# Editing a nanobody against a Streptomycetaceae DNA-binding protein

Target, a DNA-binding protein from Streptomycetaceae (possibly one domain of it): MTAKATRKAAIPTQAAPPSIESLERLTPERVVELGLTTHTASTLKKKAQRHQIHHHREGGVPTGRIYFTREDCAKNTAAEAFGPVALSA

Starting nanobody, numbered sequentially along the chain: QVKLEESGGGLVQAGRSLRLSCAASEHLSSNYALGWFRQAPGKERESVAVILWRGGITSYADSVKGRFTISRDNAKKTLYLQMNSLKPEDTAVYYCAAARTSSRGNASWGQGTQVTVSS

Co-folded model of the target and the binder:
Amino acid sequence: MTAKATRKAAIPTQAAPPSIESLERLTPERVVELGLTTHTASTLKKKAQRHQIHHHREGGVPTGRIYFTREDCAKNTAAEAFGPVALSA
Amino acid sequence: QVKLEESGGGLVQAGRSLRLSCAASEHLSSNYALGWFRQAPGKERESVAVILWRGGITSYADSVKGRFTISRDNAKKTLYLQMNSLKPEDTAVYYCAAARTSSRGNASWGQGTQVTVSS
Repeated sequence: MTAKATRKAAIPTQAAPPSIESLERLTPERVVELGLTTHTASTLKKKAQRHQIHHHREGGVPTGRIYFTREDCAKNTAAEAFGPVALSA
Repeated sequence: QVKLEESGGGLVQAGRSLRLSCAASEHLSSNYALGWFRQAPGKERESVAVILWRGGITSYADSVKGRFTISRDNAKKTLYLQMNSLKPEDTAVYYCAAARTSSRGNASWGQGTQVTVSS
């Protein structure tokens, strides 16, 4: 394991364009399968429909299917973990 | 209750780099979210970077994307923030924080480390 951060390649996220994983569109079921939430797929859908969590819609239209990026999942879990004070900035 | 201690802050010229470290008092399991936050004078605290328990899932503030990298070393119980291409706007007190995802906002916070970027 090269933990040395060649200043460009030490952890894959450094200075790189968005990874393919960061662009992946995850269904609520896939988010649960990957362990990226503590919620059920049904709960994720309901929270997204109510605009209570970060999510995306296919085609960017209100009737599009709900999907999540890994960044959405990180933001949602961070909000639940750290609470409003930590994220209000 | 985990205790967190930041280090690595200081005065640095714009364009240079710093690496912040946050040592945890105990091993942090996969059910923790870890993050770096900052507060500049006269501004509210803001999230800078977060890393979740699976190790590969991160989120960054737009103002630091491409310049900052969050990482962790579980063996050393340490969270890092690599800050490259620093700008005067990055001047702030930087805090590390850890919370169990089940704790719903009951986070542990470090005392902060000052980063000052001179032009």

All structures and outcomes here are predictions from computer-built interfaces, not measurements.

1. The first variant made A33M, W53G and T58D in the starting nanobody, the initial reference. A33 in CDR1 lay against target F82, while in CDR2, W53 rested on target T77 and T58 grazed target A74. It ranked worse and was dropped. No reliable binding pose emerged, so there were no new contacts to examine and no way to single out an edit.

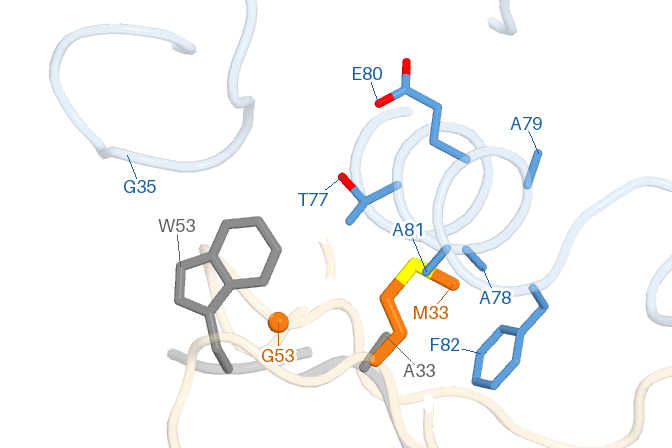
A33M and W53G near target T77, A78 and F82, with the variant overlaid on the earlier pose (old side chains gray, new ones orange, target residues blue). Dashes in these pictures mark polar contacts in a single prediction; the text counts only contacts that most of the models share.

2. Next came S30D, A33I and L34M, all in CDR1. S30 had no stable contact, A33 met target F82, and the nanobody's L34 only brushed F82. This variant ranked better and became the reference. In a shifted pose, I33 reached target T77 and A78 as well as F82, while D30 and M34 added no contacts. Nanobody S59 gained a hydrogen bond to target E71, and I57 left target A74. Isoleucine plausibly filled space that alanine had left open, although the edits were not separated.

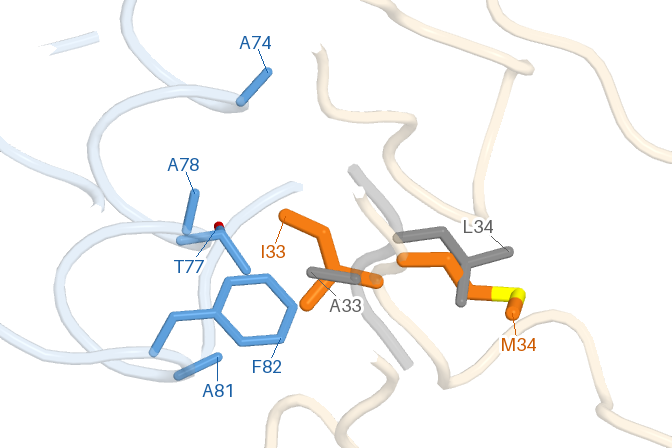
A33I and L34M beside target T77, A78 and F82.

3. S59I replaced the CDR2 serine that hydrogen-bonded to target E71 and lay against E71 and K75. The result ranked worse. I59 touched target A74 and K75 but could not supply the hydrogen bond. The pose moved: nanobody I57 traded target L36 for A74, V50 left target A78, and framework K65 lost its salt bridge to E71. A small hydroxyl group probably suited this charged edge better than a hydrocarbon.

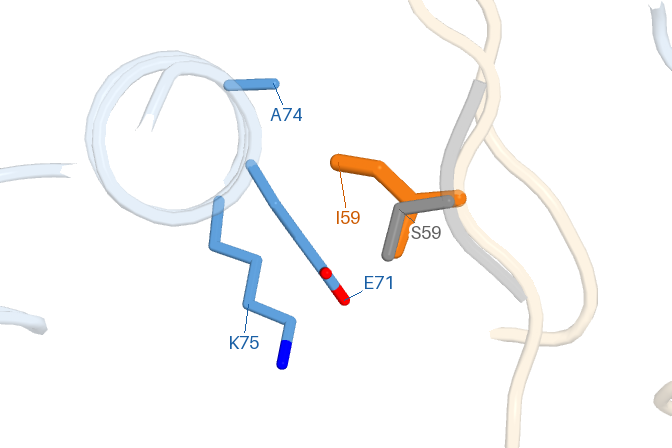
S59I with target E71, A74 and K75, the old binder overlaid on the new pose.

4. This variant paired M34L with R104I in CDR3. M34 had skimmed target F82, and R104 had skimmed target E80 and A81. It ranked worse than the reference. I104 sat more closely against E80 and A81, and nanobody W109 reached target V85. However, the shift separated T101 from target T77 and broke the backbone hydrogen bond between G105 and target A81. The added packing may not have repaid those losses, and the reversal at 34 could also have mattered.

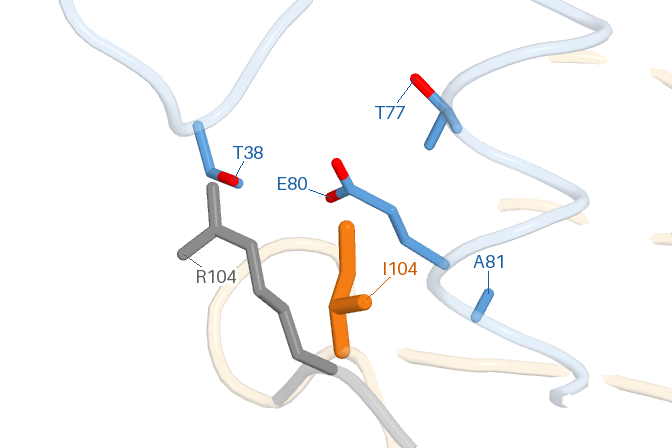
R104I near target E80 and A81, with the old binder placed on the new pose.

5. I33R was combined with R104K. I33 nestled among target T77, A78 and F82, whereas R104 was at the fringe, by E80 and A81. The pair ranked far worse, and the model could not place the nanobody with confidence. Burying a long, charged side chain in a largely nonpolar patch seems a likelier cause than the conservative lysine swap.

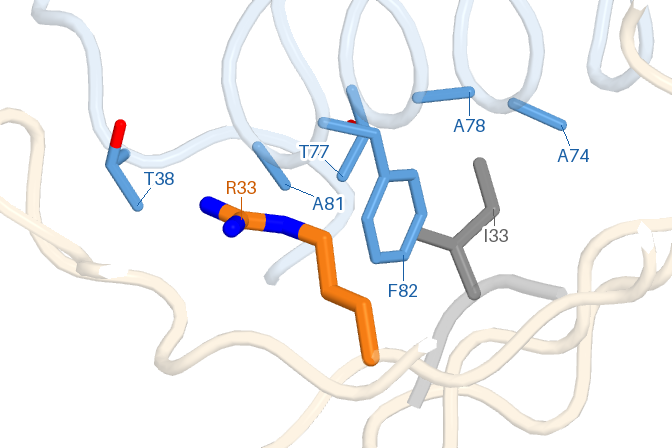
I33R among target T77, A78, A81 and F82.

6. The edits here were W53R, N106E and A107L. W53 by now had no lasting target contact; in CDR3, N106 grazed target A81 and A107 lay against F82. This combination ranked far worse. Neither R53 nor E106 engaged the target. L107 reached target V85 alongside F82, but the pose moved and nanobody G105 lost its backbone bond to A81. Leucine may have crowded the space around F82, though the new charges could also have contributed.

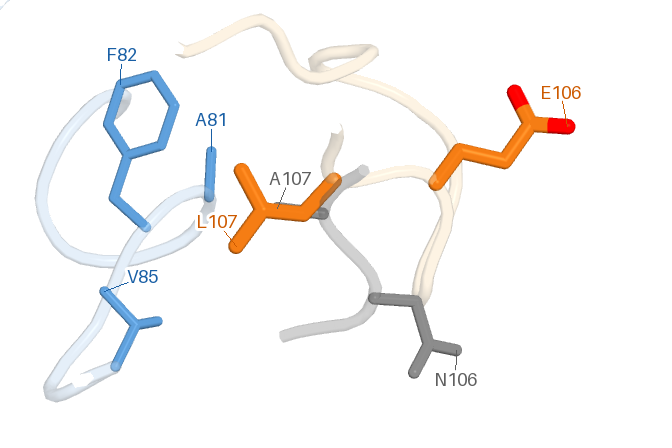
A107L and N106E next to target A81, F82 and V85.

7. M34L was tried with L52I and R54Q. M34 lightly touched target F82, while in CDR2, L52 rested on target T77 and R54 on target G35. The variant ranked worse. I52 met target A74 instead of T77, and Q54 hydrogen-bonded to the backbone of target L34. Moving the side-chain branch at 52 may have spoiled the fit against T77, but both variants that restored leucine at nanobody position 34 had now ranked worse, so the cause stayed open.

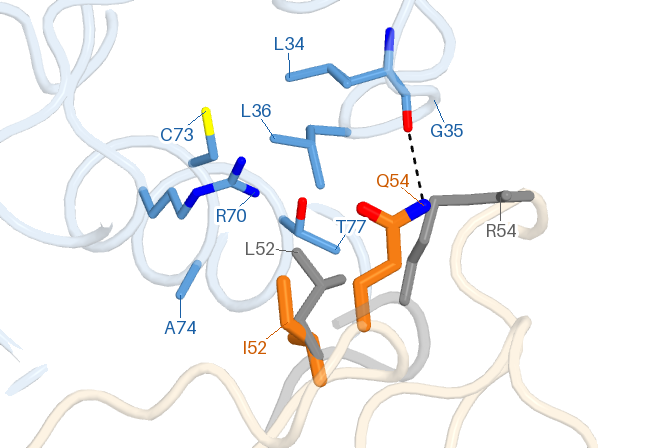
R54Q and L52I near target L34, G35, A74 and T77.

8. I33V, L52S and W53Y went in together. I33 covered target T77, A78 and F82, L52 also met T77, and W53 had no regular partner. They ranked far worse, with no trustworthy pose. Valine and serine both removed nonpolar bulk beside T77, which may have weakened the packing along that helix.

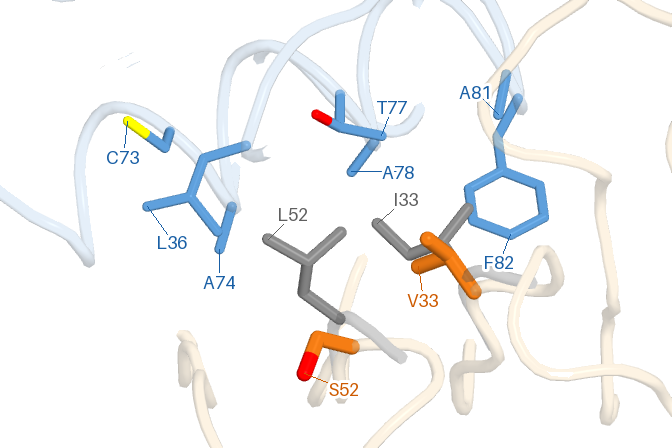
I33V and L52S by target T77, A78 and F82, with the variant overlaid on the earlier pose.

9. G56D in CDR2 and S103G in CDR3 changed residues that had no consistent contact with the target. This variant ranked better, and both edits were carried forward. D56 stayed clear of the target, and G103 just brushed target E80 and A81. As the pose adjusted, nanobody A99 settled against A81 and G105 lost its backbone bond to it, so that bond was evidently dispensable. The contacts did not explain the gain, though altered loop shape is a possibility.

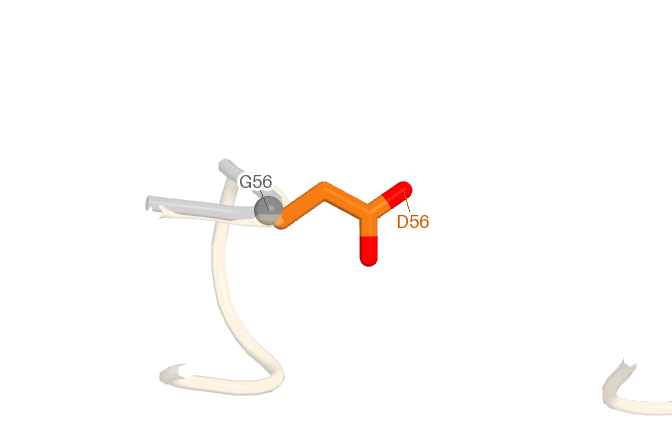
G56D, with the old binder overlaid on the new pose and no target residue close enough to draw.

10. The next variant carried I57W, A97I and A107V. I57 in CDR2 lay against target L36 and R70, and both CDR3 alanines bordered target F82. It ranked far worse, and its placement on the target was uncertain. Every edit added bulk at an existing contact, so overcrowding is a reasonable guess. The alanines may be useful because they leave room for the phenylalanine ring.

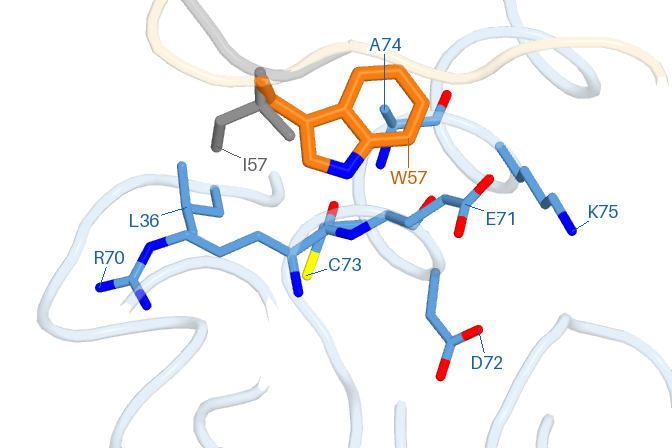
I57W near target L36, R70 and A74, with the variant placed on the earlier pose.

11. R54T shortened the arginine that lay along G35 and L36 in a target loop. On its own, this edit ranked worse. T54 made no steady contact, and nanobody S59 slipped off target K75. Losing touch with the loop was the likely cost, since the long stem of arginine can provide packing as well as carry a charge.

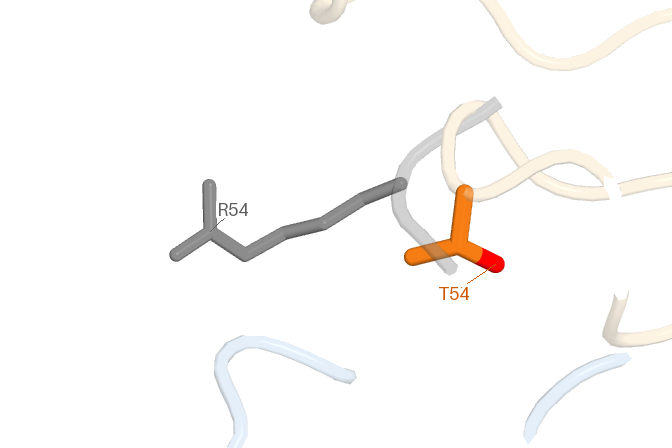
R54T, with the old binder overlaid on the new pose and no target residue within drawing range.

12. G35Y, S59Q and A97G were applied together. The nanobody's G35 in CDR1 grazed target F82, A97 sat against F82, and S59 hydrogen-bonded to target E71 while touching K75. The variant ranked far worse and gave no dependable pose. Tyrosine could have blocked the space for F82, glycine removed a methyl group beside it, and glutamine may have been too long for the serine's site.

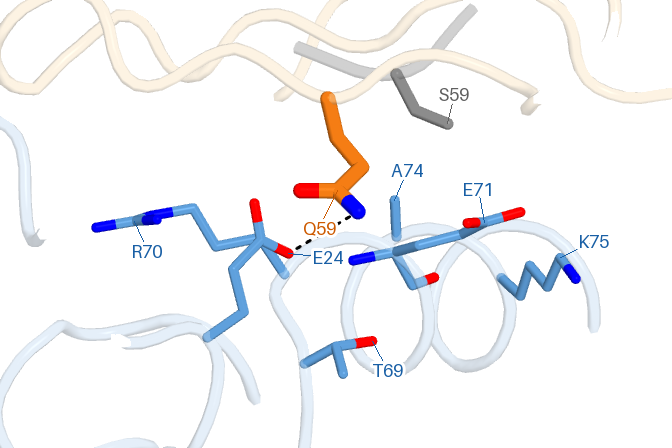
S59Q near target E71, A74 and K75.

13. W53L was a single edit at a CDR2 position with no persistent target contact. It ranked better and became the new reference. The pose shifted, but L53 did not engage the target either, so the contacts offered no explanation. The effect may have been indirect, through the seating of neighboring L52 and R54. Glycine, arginine and tyrosine had been tried here only alongside other edits, which made them hard to compare.

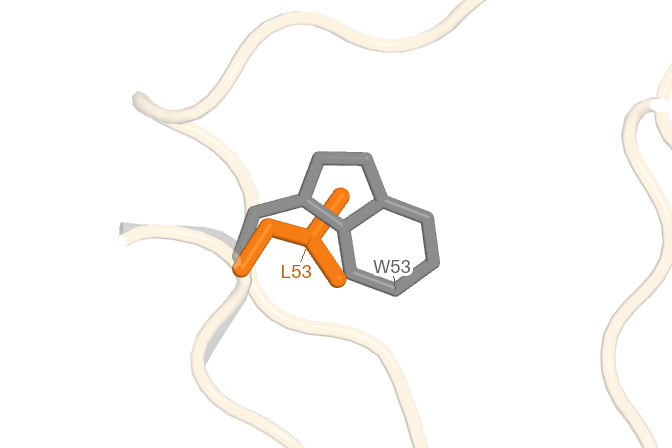
W53L, with no target residue near enough to be shown.

14. L52M was paired with G103D. L52 touched target A74 and T77, and G103 had no stable contact in this reference. The variant ranked about the same and was not kept. M52 extended to target L36 and C73 as well, while D103 stayed unengaged. In the shifted pose, nanobody R104 hydrogen-bonded to target T38 and H39 and leaned on E80, but A99 left target A81 and W109 left V85. The gains and losses may have cancelled out.

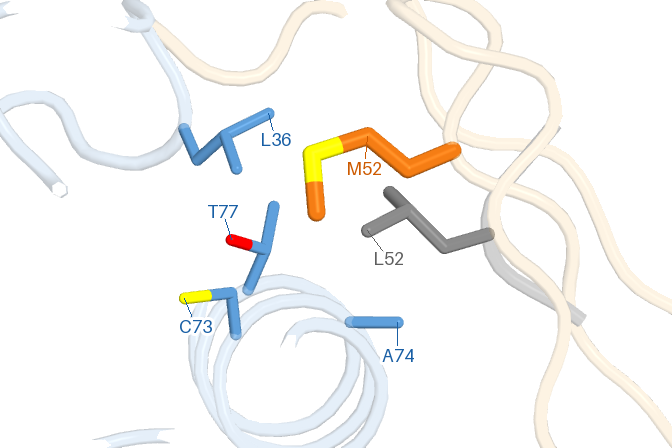
L52M against target L36, C73, A74 and T77.

15. R54V removed an arginine that now hydrogen-bonded to the backbone of target L34 besides lying along G35 and L36. The ranking was essentially unchanged, and arginine stayed. V54 only skimmed those residues, and nanobody W109 lost target V85. Neither the charge nor the hydrogen bond therefore seemed essential. Valine may have kept enough nonpolar contact where the similarly sized threonine had not, although they were tested on different references.

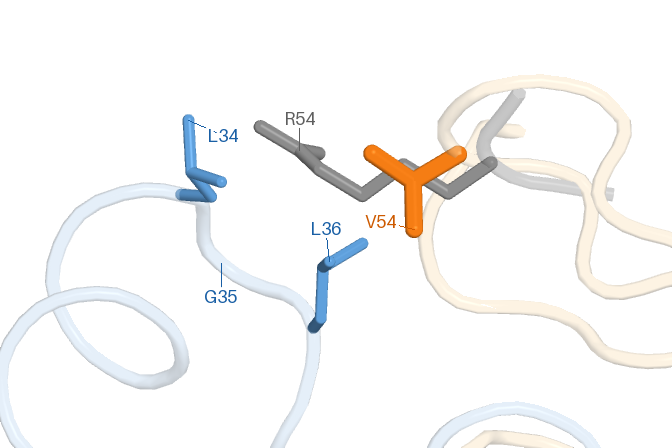
R54V beside target L34, G35 and L36.

16. This variant combined L52P, S59N and G103R. L52 rested on target A74 and T77, S59 met target E71 and K75, and G103 had no regular partner. It ranked far worse, with no convincing pose. Proline could have distorted CDR2 while giving up leucine's packing, and asparagine may not have reproduced the serine's hydrogen bond to E71. The individual effects could not be separated.

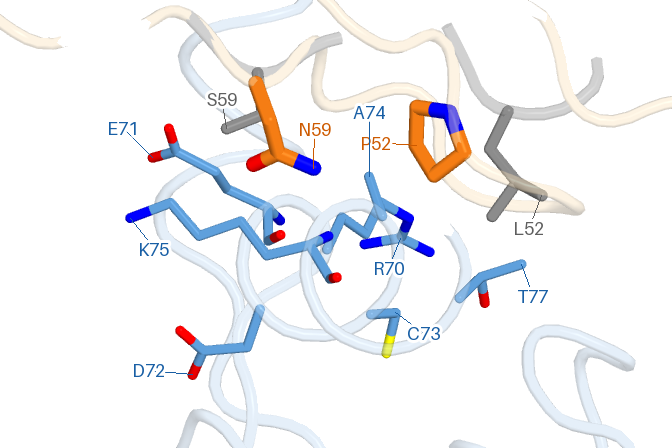
S59N and L52P near target E71, A74, K75 and T77, with the variant overlaid on the earlier pose.

17. S102Q lengthened a CDR3 residue that just reached target T38. It ranked about level with the reference and was set aside. Q102 made fuller contact with T38, but nanobody K65 lost its salt bridge to target E71 and A99 came away from target A81. Extra contact at the rim apparently brought no net benefit.

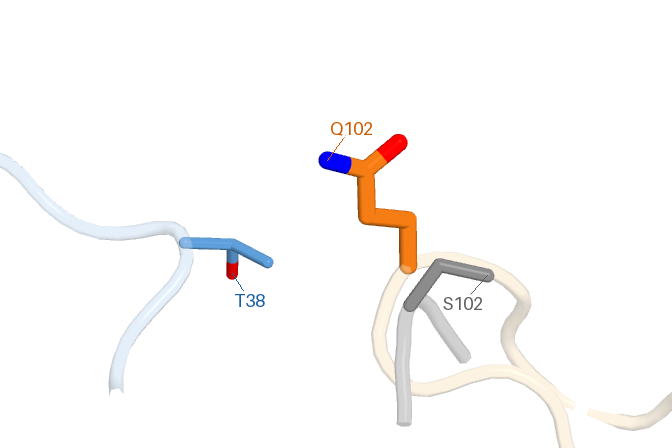
S102Q next to target T38.

18. I57T changed only the isoleucine that lay against target L36 and R70. This ranked far worse. T57 kept R70 but lost L36, the pose moved, and nanobody L52 parted from target A74. Threonine is branched like isoleucine but shorter and more polar, which suggests that nonpolar reach toward L36 helped to seat CDR2.

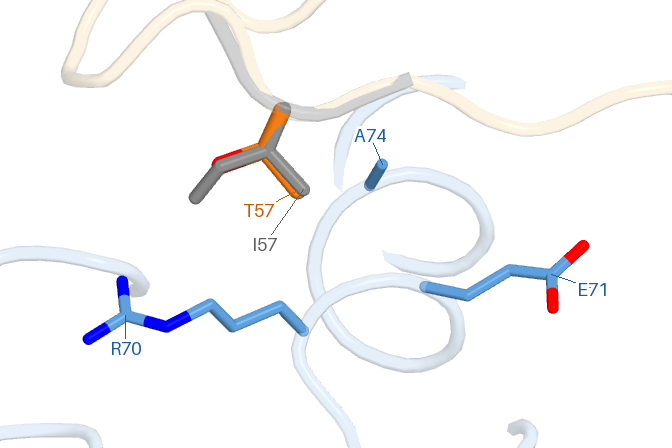
I57T near target R70, E71 and A74, with the old binder placed on the new pose.

19. I33Q and I57E replaced the isoleucine facing target T77, A78 and F82 and the one facing target L36 and R70. The variant ranked far worse, and no credible pose was found. Glutamate might in principle pair with R70, but both edits put polar groups where nonpolar packing had been, probably at a cost in shedding water.

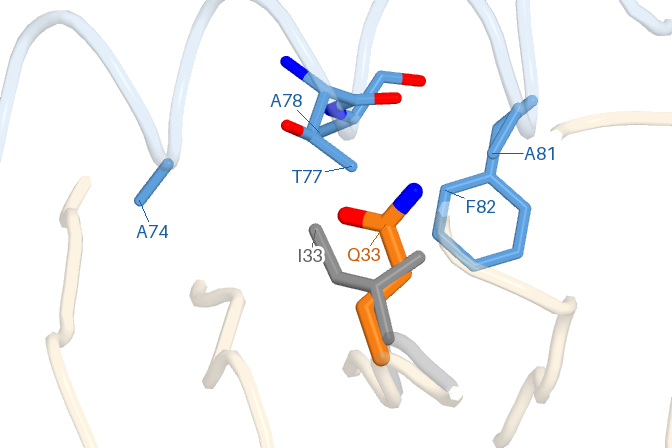
I33Q by target T77, A78 and F82, with the variant overlaid on the earlier pose.

The best design overall was variant 13, carrying S30D, A33I, L34M, W53L, G56D and S103G. It ranked far better than the start, and its interface was predicted with confidence.

Final nanobody: QVKLEESGGGLVQAGRSLRLSCAASEHLSDNYIMGWFRQAPGKERESVAVILLRGDITSYADSVKGRFTISRDNAKKTLYLQMNSLKPEDTAVYYCAAARTSGRGNASWGQGTQVTVSS

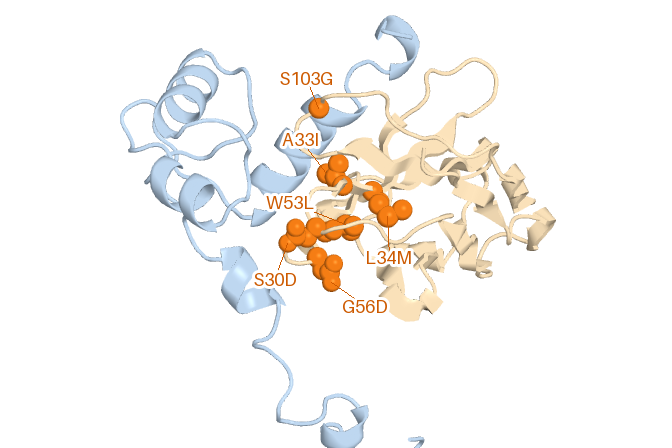
The final complex, with the target pale blue, the nanobody pale orange and the side chains that differ from the start as orange spheres.

The predictions favor a snug, nonpolar fit along the target helix bearing A74, T77, A78, A81 and F82. Nanobody I33, F37, A97, A99 and A107 surrounded target F82, while V50 met A78, L52 and T101 met T77, and W109 met V85. Isoleucine looked best at nanobody position 33, although it was never changed alone. Leucine suited 52, with methionine apparently tolerated, and alanine was the safest choice at 97 and 107.

Toward the edges, the predictions favor isoleucine at nanobody position 57 against target L36 and R70, and serine at 59 for a hydrogen bond to target E71, which also formed a salt bridge with nanobody K65. Single edits supported both choices. At 54, arginine or valine served against the target loop, whereas threonine did less well. Leucine was preferred to tryptophan at 53 despite making no steady contact.

The predictions argue against polar or charged side chains at 33 and 57, serine or proline at 52, replacing S59, and enlarging the small residues at 35, 97 and 107, though much of that evidence came from combined edits. Added contacts at the rim did not improve the ranking when others were lost along the way.